# Shaping a minibinder against an SRPBCC family protein

The target was an SRPBCC family protein from Nocardia, possibly one domain of a longer chain.

Target sequence: MVHIHHRGEAAVPIEFAFEYMSDFDHLKDWLYGLQNAKLVGDVPHKQVGATYEGAARIGATLKAKVRITEIEQNRFLATESVSGFSFQSRWEFQELGPERGALIVDVDYQLPGGLAGRALGAAIEPFVAIAIRHTESKLRHALEERYRMRDAAV

Starting binder, 63 residues: LATHKEIQREMAESAAKHLEGEEREYQLSEFEKALERGDEDEVEKAKRNIFKAIVEAAKRKEQ

In silico complex, binder last:
Amino acid sequence: MVHIHHRGEAAVPIEFAFEYMSDFDHLKDWLYGLQNAKLVGDVPHKQVGATYEGAARIGATLKAKVRITEIEQNRFLATESVSGFSFQSRWEFQELGPERGALIVDVDYQLPGGLAGRALGAAIEPFVAIAIRHTESKLRHALEERYRMRDAAV
Amino acid sequence: LATHKEIQREMAESAAKHLEGEEREYQLSEFEKALERGDEDEVEKAKRNIFKAIVEAAKRKEQ
């Protein structure tokens, strides 16, 4: 079991951050290594039970079917894998000011056990750790740039 | 903010710490060649090769 906890800040309103991060069509823009996340099944986007199939390429292909387990507008969003690569994630959104928020990410992931799992773990863990660290940096940059450019388009 | 190439280089160097000697040198050299050519599929293949080398080294230690 590997646990990752990270807290970052972004110079955007918390609702702007929530709207961007909860739109899974944008995930590949800031989740480093993600190829896609495609909605499957009958539950629509942004609801508990909404399920996605996705794959990440980070030196190996990590596939998972992922379900939203908790979501509250502007407060938090949680997911868990229901098949494939085993993980759970929780995103918390905390308003620090009208144009500043804290973004708190908790991820737990698990590699298969046994000999094959240990060899896989030794090989993949460096890629996952680096990908997660840079994901936060890309997210902050994407949020702040999109917020800054919001008025230029309209 | 780190560039995509800088992130990929960091990944390769971090993973290669699990390799030693000529294998480590070979894998990092092949990765750097792929990175300089700029083809995403070639870079991903080079990362897969590092991954395979680590797995093979781990299997040999378990035998």

The site combined a largely hydrophobic helical stretch of the target, from L115 to H141, with nearby Y32 and the segment R57 to A60. The binder faced it with helices 1 and 3. All structures and binding changes described here were computed, not measured. Each round made one or two swaps in the parent, the best design up to that point.

## Along the target's helical stretch

Round 1 tried I54→L/E62→T in helix 3. I54 lay against target A122 and A123, while E62 touched target L115 and formed a salt bridge with R118. With these swaps, the binder was expected to bind about as tightly as before, so the parent stayed. L54 kept only target A123, and T62 made no steady contact, suggesting that the lost contacts contributed little.

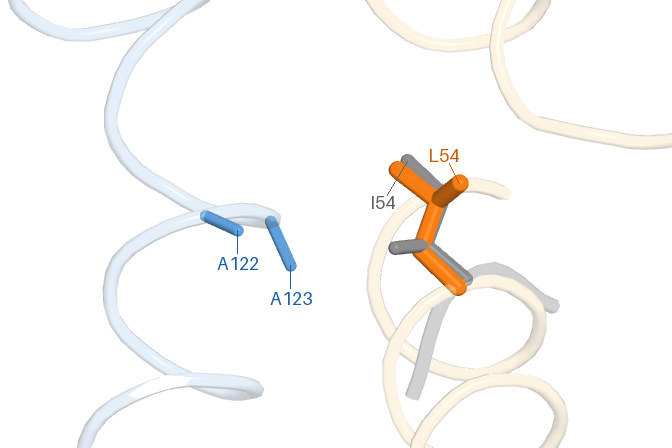
I54→L beside target A122 and A123, with the old side chain gray, the new one orange and target residues blue. Here and below, any dashes link polar atoms that lie close in one sampled model; only those that persist from model to model count as bonds in the text.

Round 2 tried H18→K/I54→V. H18, in helix 1, only grazed target A122 and P126, near the patch under I54. After these swaps, the binder was predicted to hold on far more tightly, and it became the parent. K18 lay against target A122 and P126 and formed a salt bridge with E125, while V54 kept target A123. Lysine's long stem and charged tip plausibly suited a nonpolar surface beside an acid, though neither swap was tested alone.

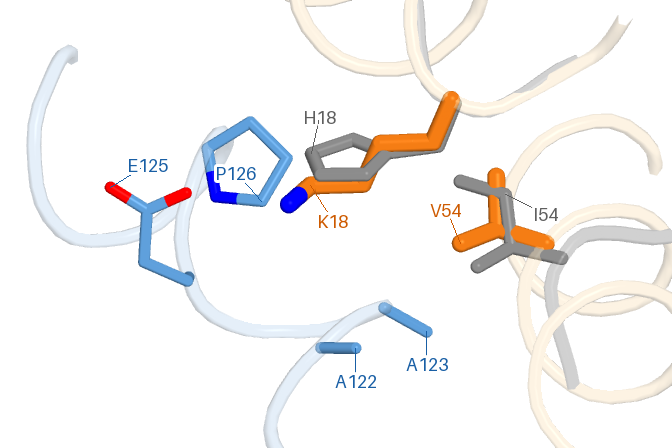
H18→K/I54→V with target A122, A123, E125 and P126.

## Around target F127 and I130

Round 3 made E10→M/M11→V in helix 1. E10 touched target I130, formed a salt bridge with R133 and hydrogen-bonded to H134. M11 nestled among target Y32, I58, F127, I130 and A131. Adding the pair was predicted to make binding far weaker. No reliable bound arrangement emerged. Methionine could not replace the acid's charge, and valine was probably too short to fill the space at position 11.

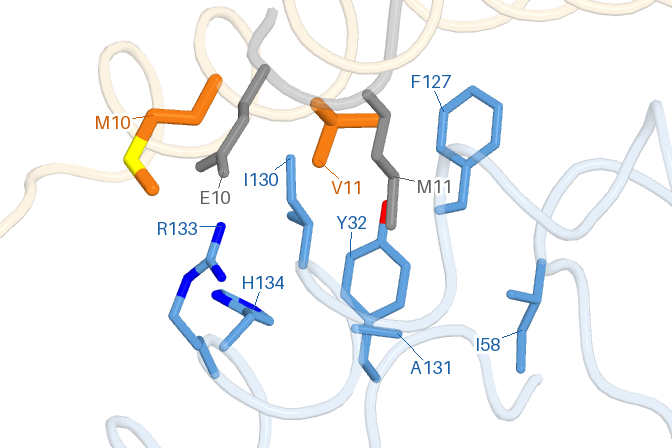
E10→M/M11→V with target Y32, F127, I130, R133 and H134.

Round 4 tested K47→Y/V55→L in helix 3. K47 rested on target G59 and F127, and V55 skimmed target A119, L120 and A123. The computed verdict was a large loss. Y47 kept the same partners and L55 remained marginal, but binder A15 and K18 both left target P126. The added bulk may have shifted how the binder sat.

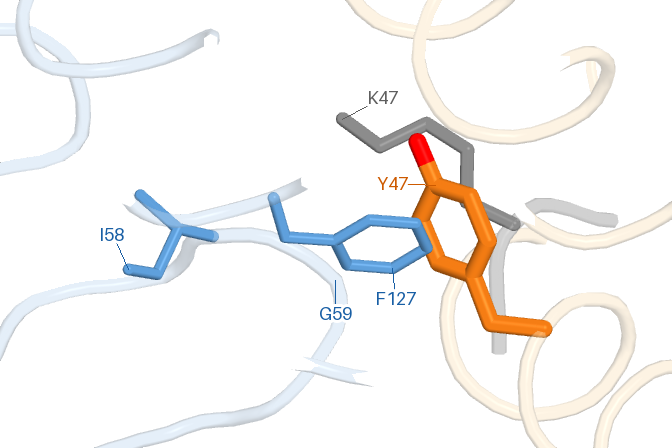
K47→Y with target I58, G59 and F127.

Round 5 introduced E10→A/A15→V, replacing the acid that reached target R133 and H134 and an alanine set against target P126 and F127. With both introduced, the forecast was severe impairment. The binder could not be placed with confidence. Lost polar bonds at position 10, crowding at position 15, or both could have been responsible.

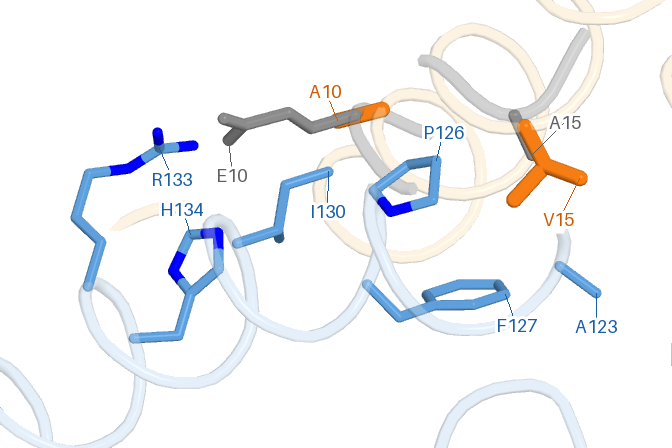
E10→A/A15→V with target P126, F127, I130, R133 and H134.

## The face of helix 3

Round 6 made the single swap V54→F, where valine touched target A123. With it, the binder was expected to bind far less tightly. F54 reached target A122 as well as A123, but binder A15 and K18 lost target P126, and binder A58 lost target A119. The ring probably propped apart closely fitting surfaces, gaining a local contact at the expense of others.

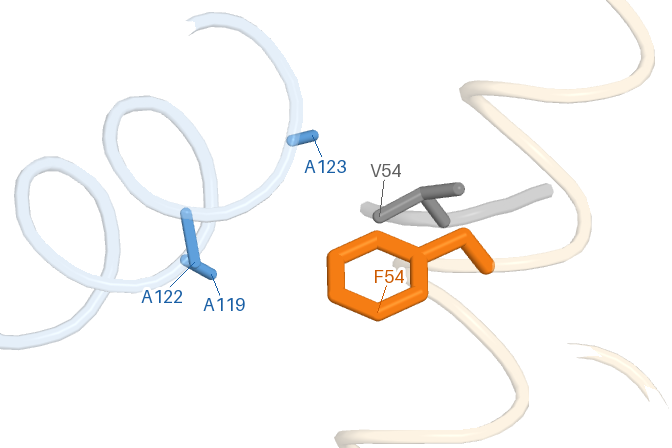
V54→F with target A119, A122 and A123.

Round 7 tried T3→I/A58→E. T3, in the binder's opening loop, had no steady partner, and A58 sat against target A119. Afterward, the modelled binder held on more loosely than the parent. I3 found no partner either, E58 touched target A119 and A122, and binder L1 lost target S137, K138 and H141. Either a charge against nonpolar alanines or a disturbed loop could have explained the decline.

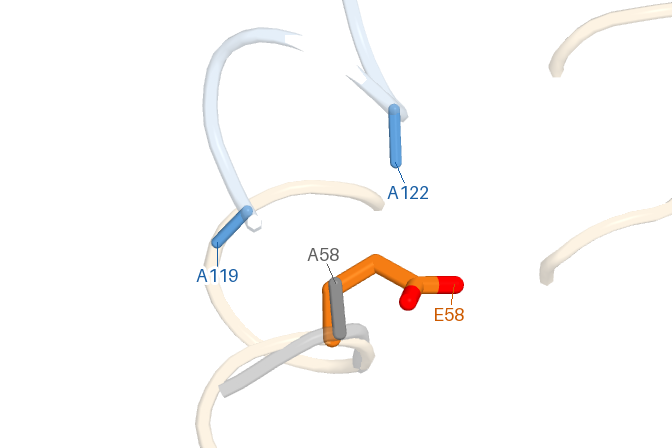
A58→E with target A119 and A122.

## Near target Y32 and the neighboring surfaces

Round 8 made H4→N/E44→Q. H4 leaned on target Y32 and hydrogen-bonded to it, while E44 touched target R57 and hydrogen-bonded to the backbone of G59. Adding these swaps was predicted to make little difference, and the parent stayed. N4 only brushed target Y32, and Q44 kept just target R57. Neither hydrogen bond appeared essential.

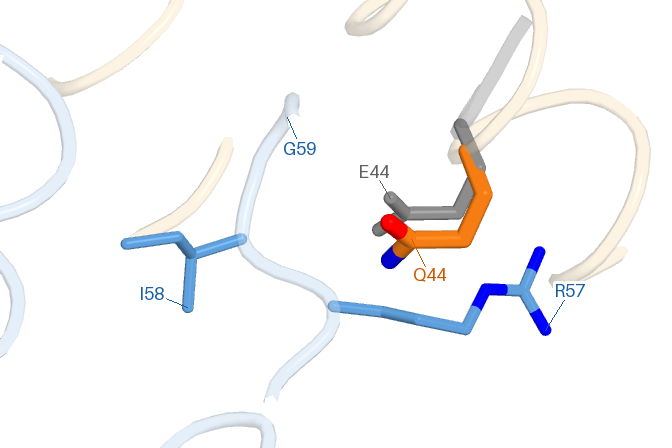
E44→Q with target R57, I58 and G59.

Round 9 tested A2→E/M11→L. A2 made a backbone hydrogen bond with target K138, and M11 filled the hydrophobic patch around target F127. The predicted verdict was a large loss, with no dependable placement of the binder. Branched leucine may have fitted less well than flexible methionine, although the new charge at position 2 could also have mattered.

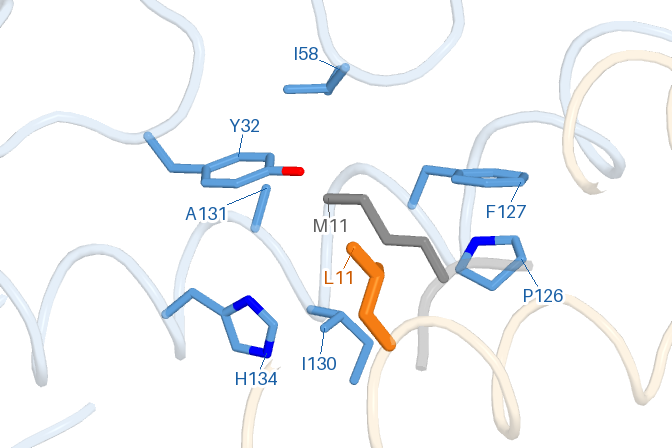
M11→L with target Y32, I58, F127, I130 and A131.

Round 10 introduced E10→I/V55→I. E10 bonded to target R133 and H134, while V55 lay loosely by target A119, L120 and A123. For this pair, the forecast was a steep drop in binding. The bound arrangement was too uncertain to read, but isoleucine could not have supplied the polar bonds of E10, a likely cost.

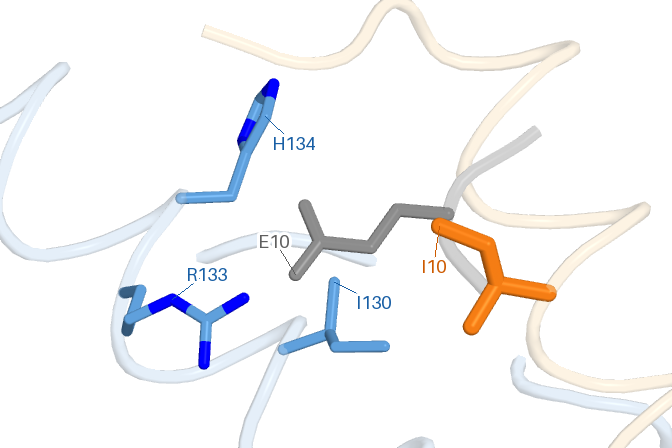
E10→I with target I130, R133 and H134.

Round 11 tried Q8→Y alone, at a helix 1 position that only grazed target Y32. With it, the binder was expected to bind much less tightly. Y8 still only grazed that ring. Binder F51 and E62 gained target G59 and L115 respectively, but binder H4 lost its hydrogen bond and L1 left target S137 and K138. Since that bond had seemed dispensable in round 8, a broader displacement of the binder's N-terminal end was the likelier cause.

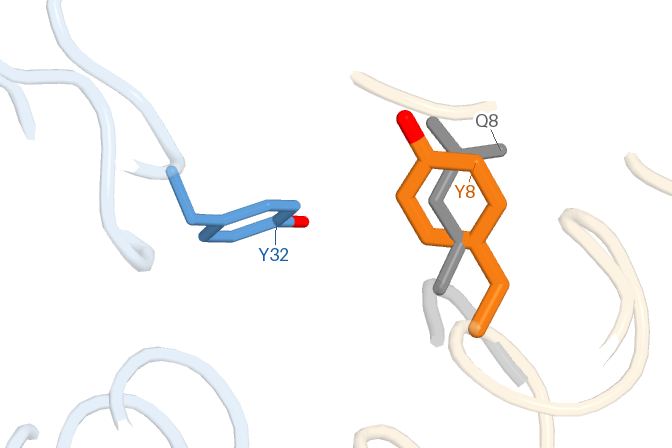
Q8→Y with target Y32.

## The tip of helix 3

Round 12 made E62→L. In this parent, E62 had only glancing contact with target L115, R118 and A119. After the swap, the binder was predicted to hold on more tightly, and it became the parent. L62 settled against target L115 and R118, although binder E44 lost its bond to target G59. Leucine probably suited the nonpolar surface formed by the target's leucine and the stem of its arginine.

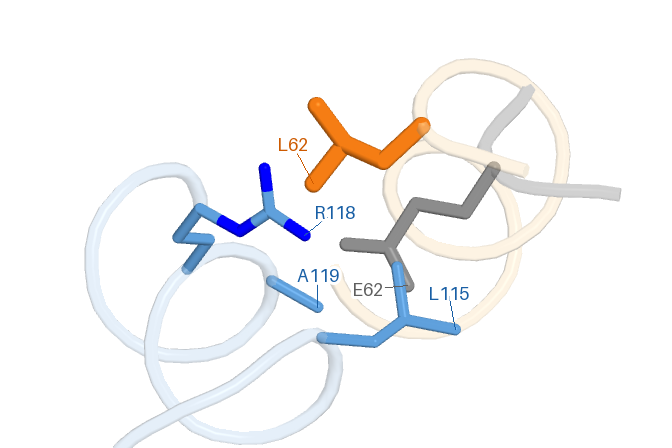
E62→L with target L115, R118 and A119.

## The face of helix 1

Round 13 tried M11→Y/K47→M. M11 touched target Y32, F127, I130 and A131, and K47 touched target G59 and F127. Adding the pair was expected to weaken binding greatly. Y11 met only target P126 and F127, and M47 kept only target G59. Binder A15 and F51 lost target F127, and binder D41 lost its salt bridge to target R57. Tyrosine may have been too bulky for the methionine's niche, though the swaps were not separated.

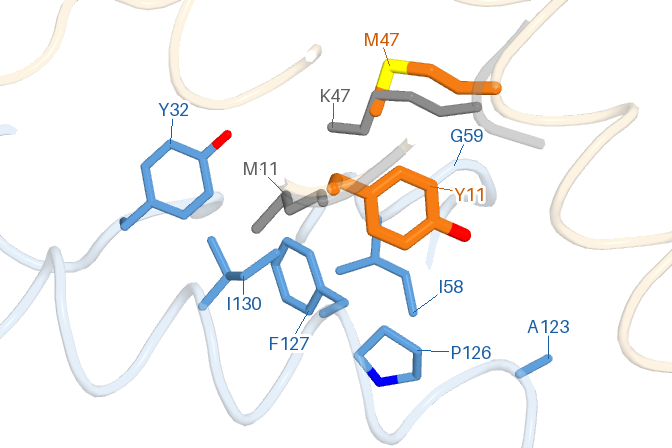
M11→Y/K47→M with target Y32, G59, P126, F127 and I130.

Round 14 tested I7→N, replacing a side chain that lay against target Y32 and H134. The computed verdict was a large loss. The variant had no trustworthy bound position. As a lone swap, it suggested that these two rings needed a hydrophobic partner, which a small polar amide could not provide.

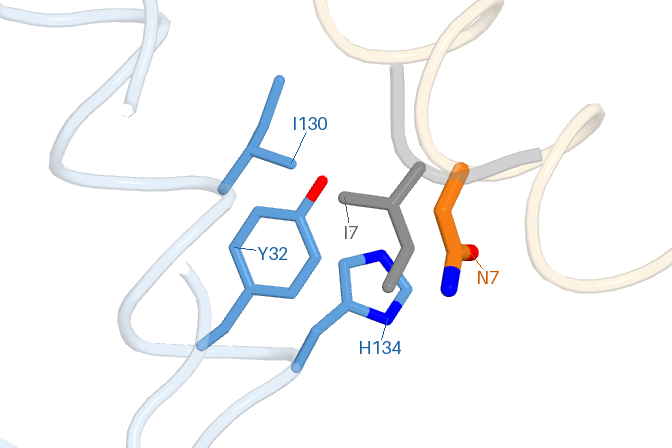
I7→N, laid onto the parent's pose, with target Y32, I130 and H134.

Round 15 introduced E10→D/E40→R. E10 engaged target I130, R133 and H134, while E40, in helix 3, brushed target R57. With both introduced, the prediction was impaired binding. D10 preserved the glutamate's interactions, and binder S14 gained target I130. However, R40 made no steady contact, and binder D41 lost its salt bridge to target R57. Repulsion between the arginines was a plausible cause, though the shorter acid may also have contributed.

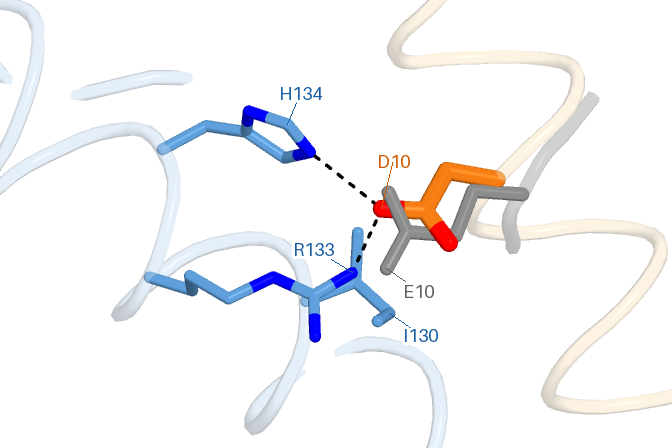
E10→D with target I130, R133 and H134.

Round 16 made M11→V/S14→K. M11 spanned the patch from target Y32 to A131, and S14 skimmed target P126 and I130. With these swaps, the binder was expected to bind far less tightly. K14 rested on target P126 and I130, but V11 kept only target F127 and I130. Binder H4 also left target Y32, and K18 left target A122. Valine again seemed too short, although the larger lysine could have shifted the helix too.

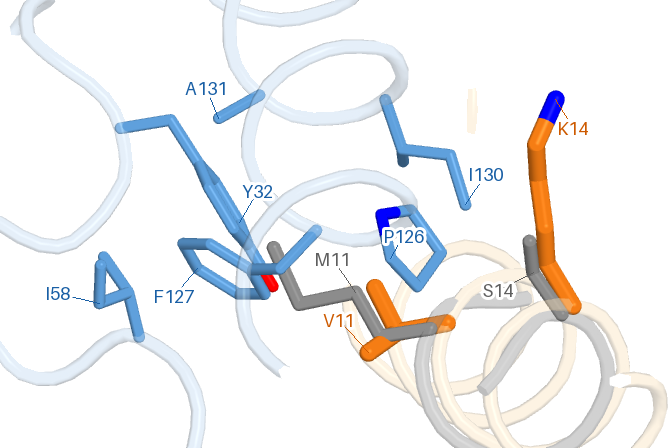
M11→V/S14→K with target Y32, P126, F127, I130 and A131.

## Helix 3 opposite target G59 and A119

Round 17 tried R48→E/A58→V. R48 only brushed target G59, and A58 sat against target A119. After these swaps, the modelled binder held on more tightly than the parent and replaced it. E48 remained peripheral, V58 covered target A119 and A122, and binder F51 and K59 gained target G59 and A119 respectively. Valine offered those alanines a nonpolar partner, unlike the glutamate of round 7, and an acid at position 48 may have suited nearby target R57. Either swap could have driven the gain.

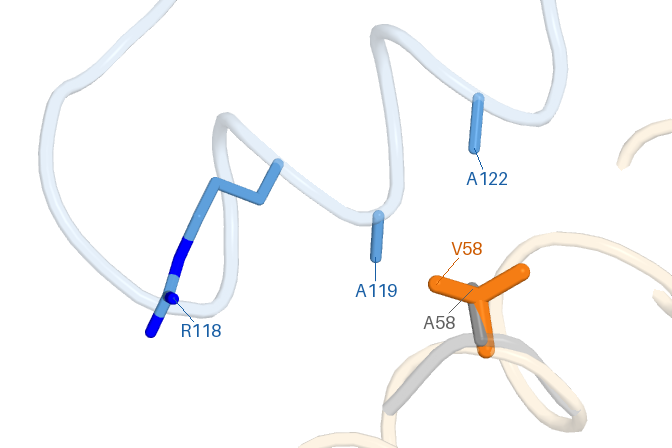
A58→V with target R118, A119 and A122.

## The whole interface

The best design came from round 17 and carried H18→K/R48→E/I54→V/A58→V/E62→L. It was predicted to bind far better than the start, with a confidently modelled interface.

Final binder: LATHKEIQREMAESAAKKLEGEEREYQLSEFEKALERGDEDEVEKAKENIFKAVVEAVKRKLQ

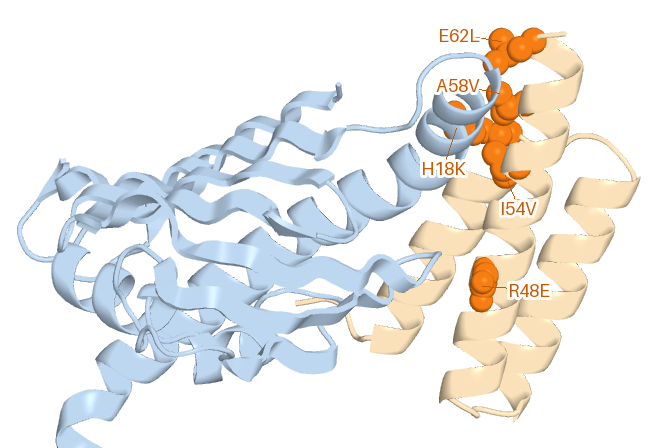
The final complex, with the target pale blue, the binder pale orange and side chains that differ from the start as orange spheres.

On binder helix 1, the predictions favored hydrophobic I7 against target Y32 and H134, an acid at position 10 facing target R133 and H134, and flexible M11 in the patch around target F127. Every variant that replaced E10 or M11 fared worse, although each carried a second swap. K18 belonged to a favored pair and still touched target A122 and P126 in the final complex, where its salt bridge was no longer evident.

On helix 3, F51, never swapped, lay at the center among target L120, A123, I124 and F127, while binder D41 paired with target R57. The predictions favored modest nonpolar side chains at binder positions 54, 55 and 58 against the target's alanine-rich surface, and leucine at 62. They disfavored aromatic bulk at 8 and 54, a polar residue at 7 and, less certainly, an acid at 58 or a base at 40.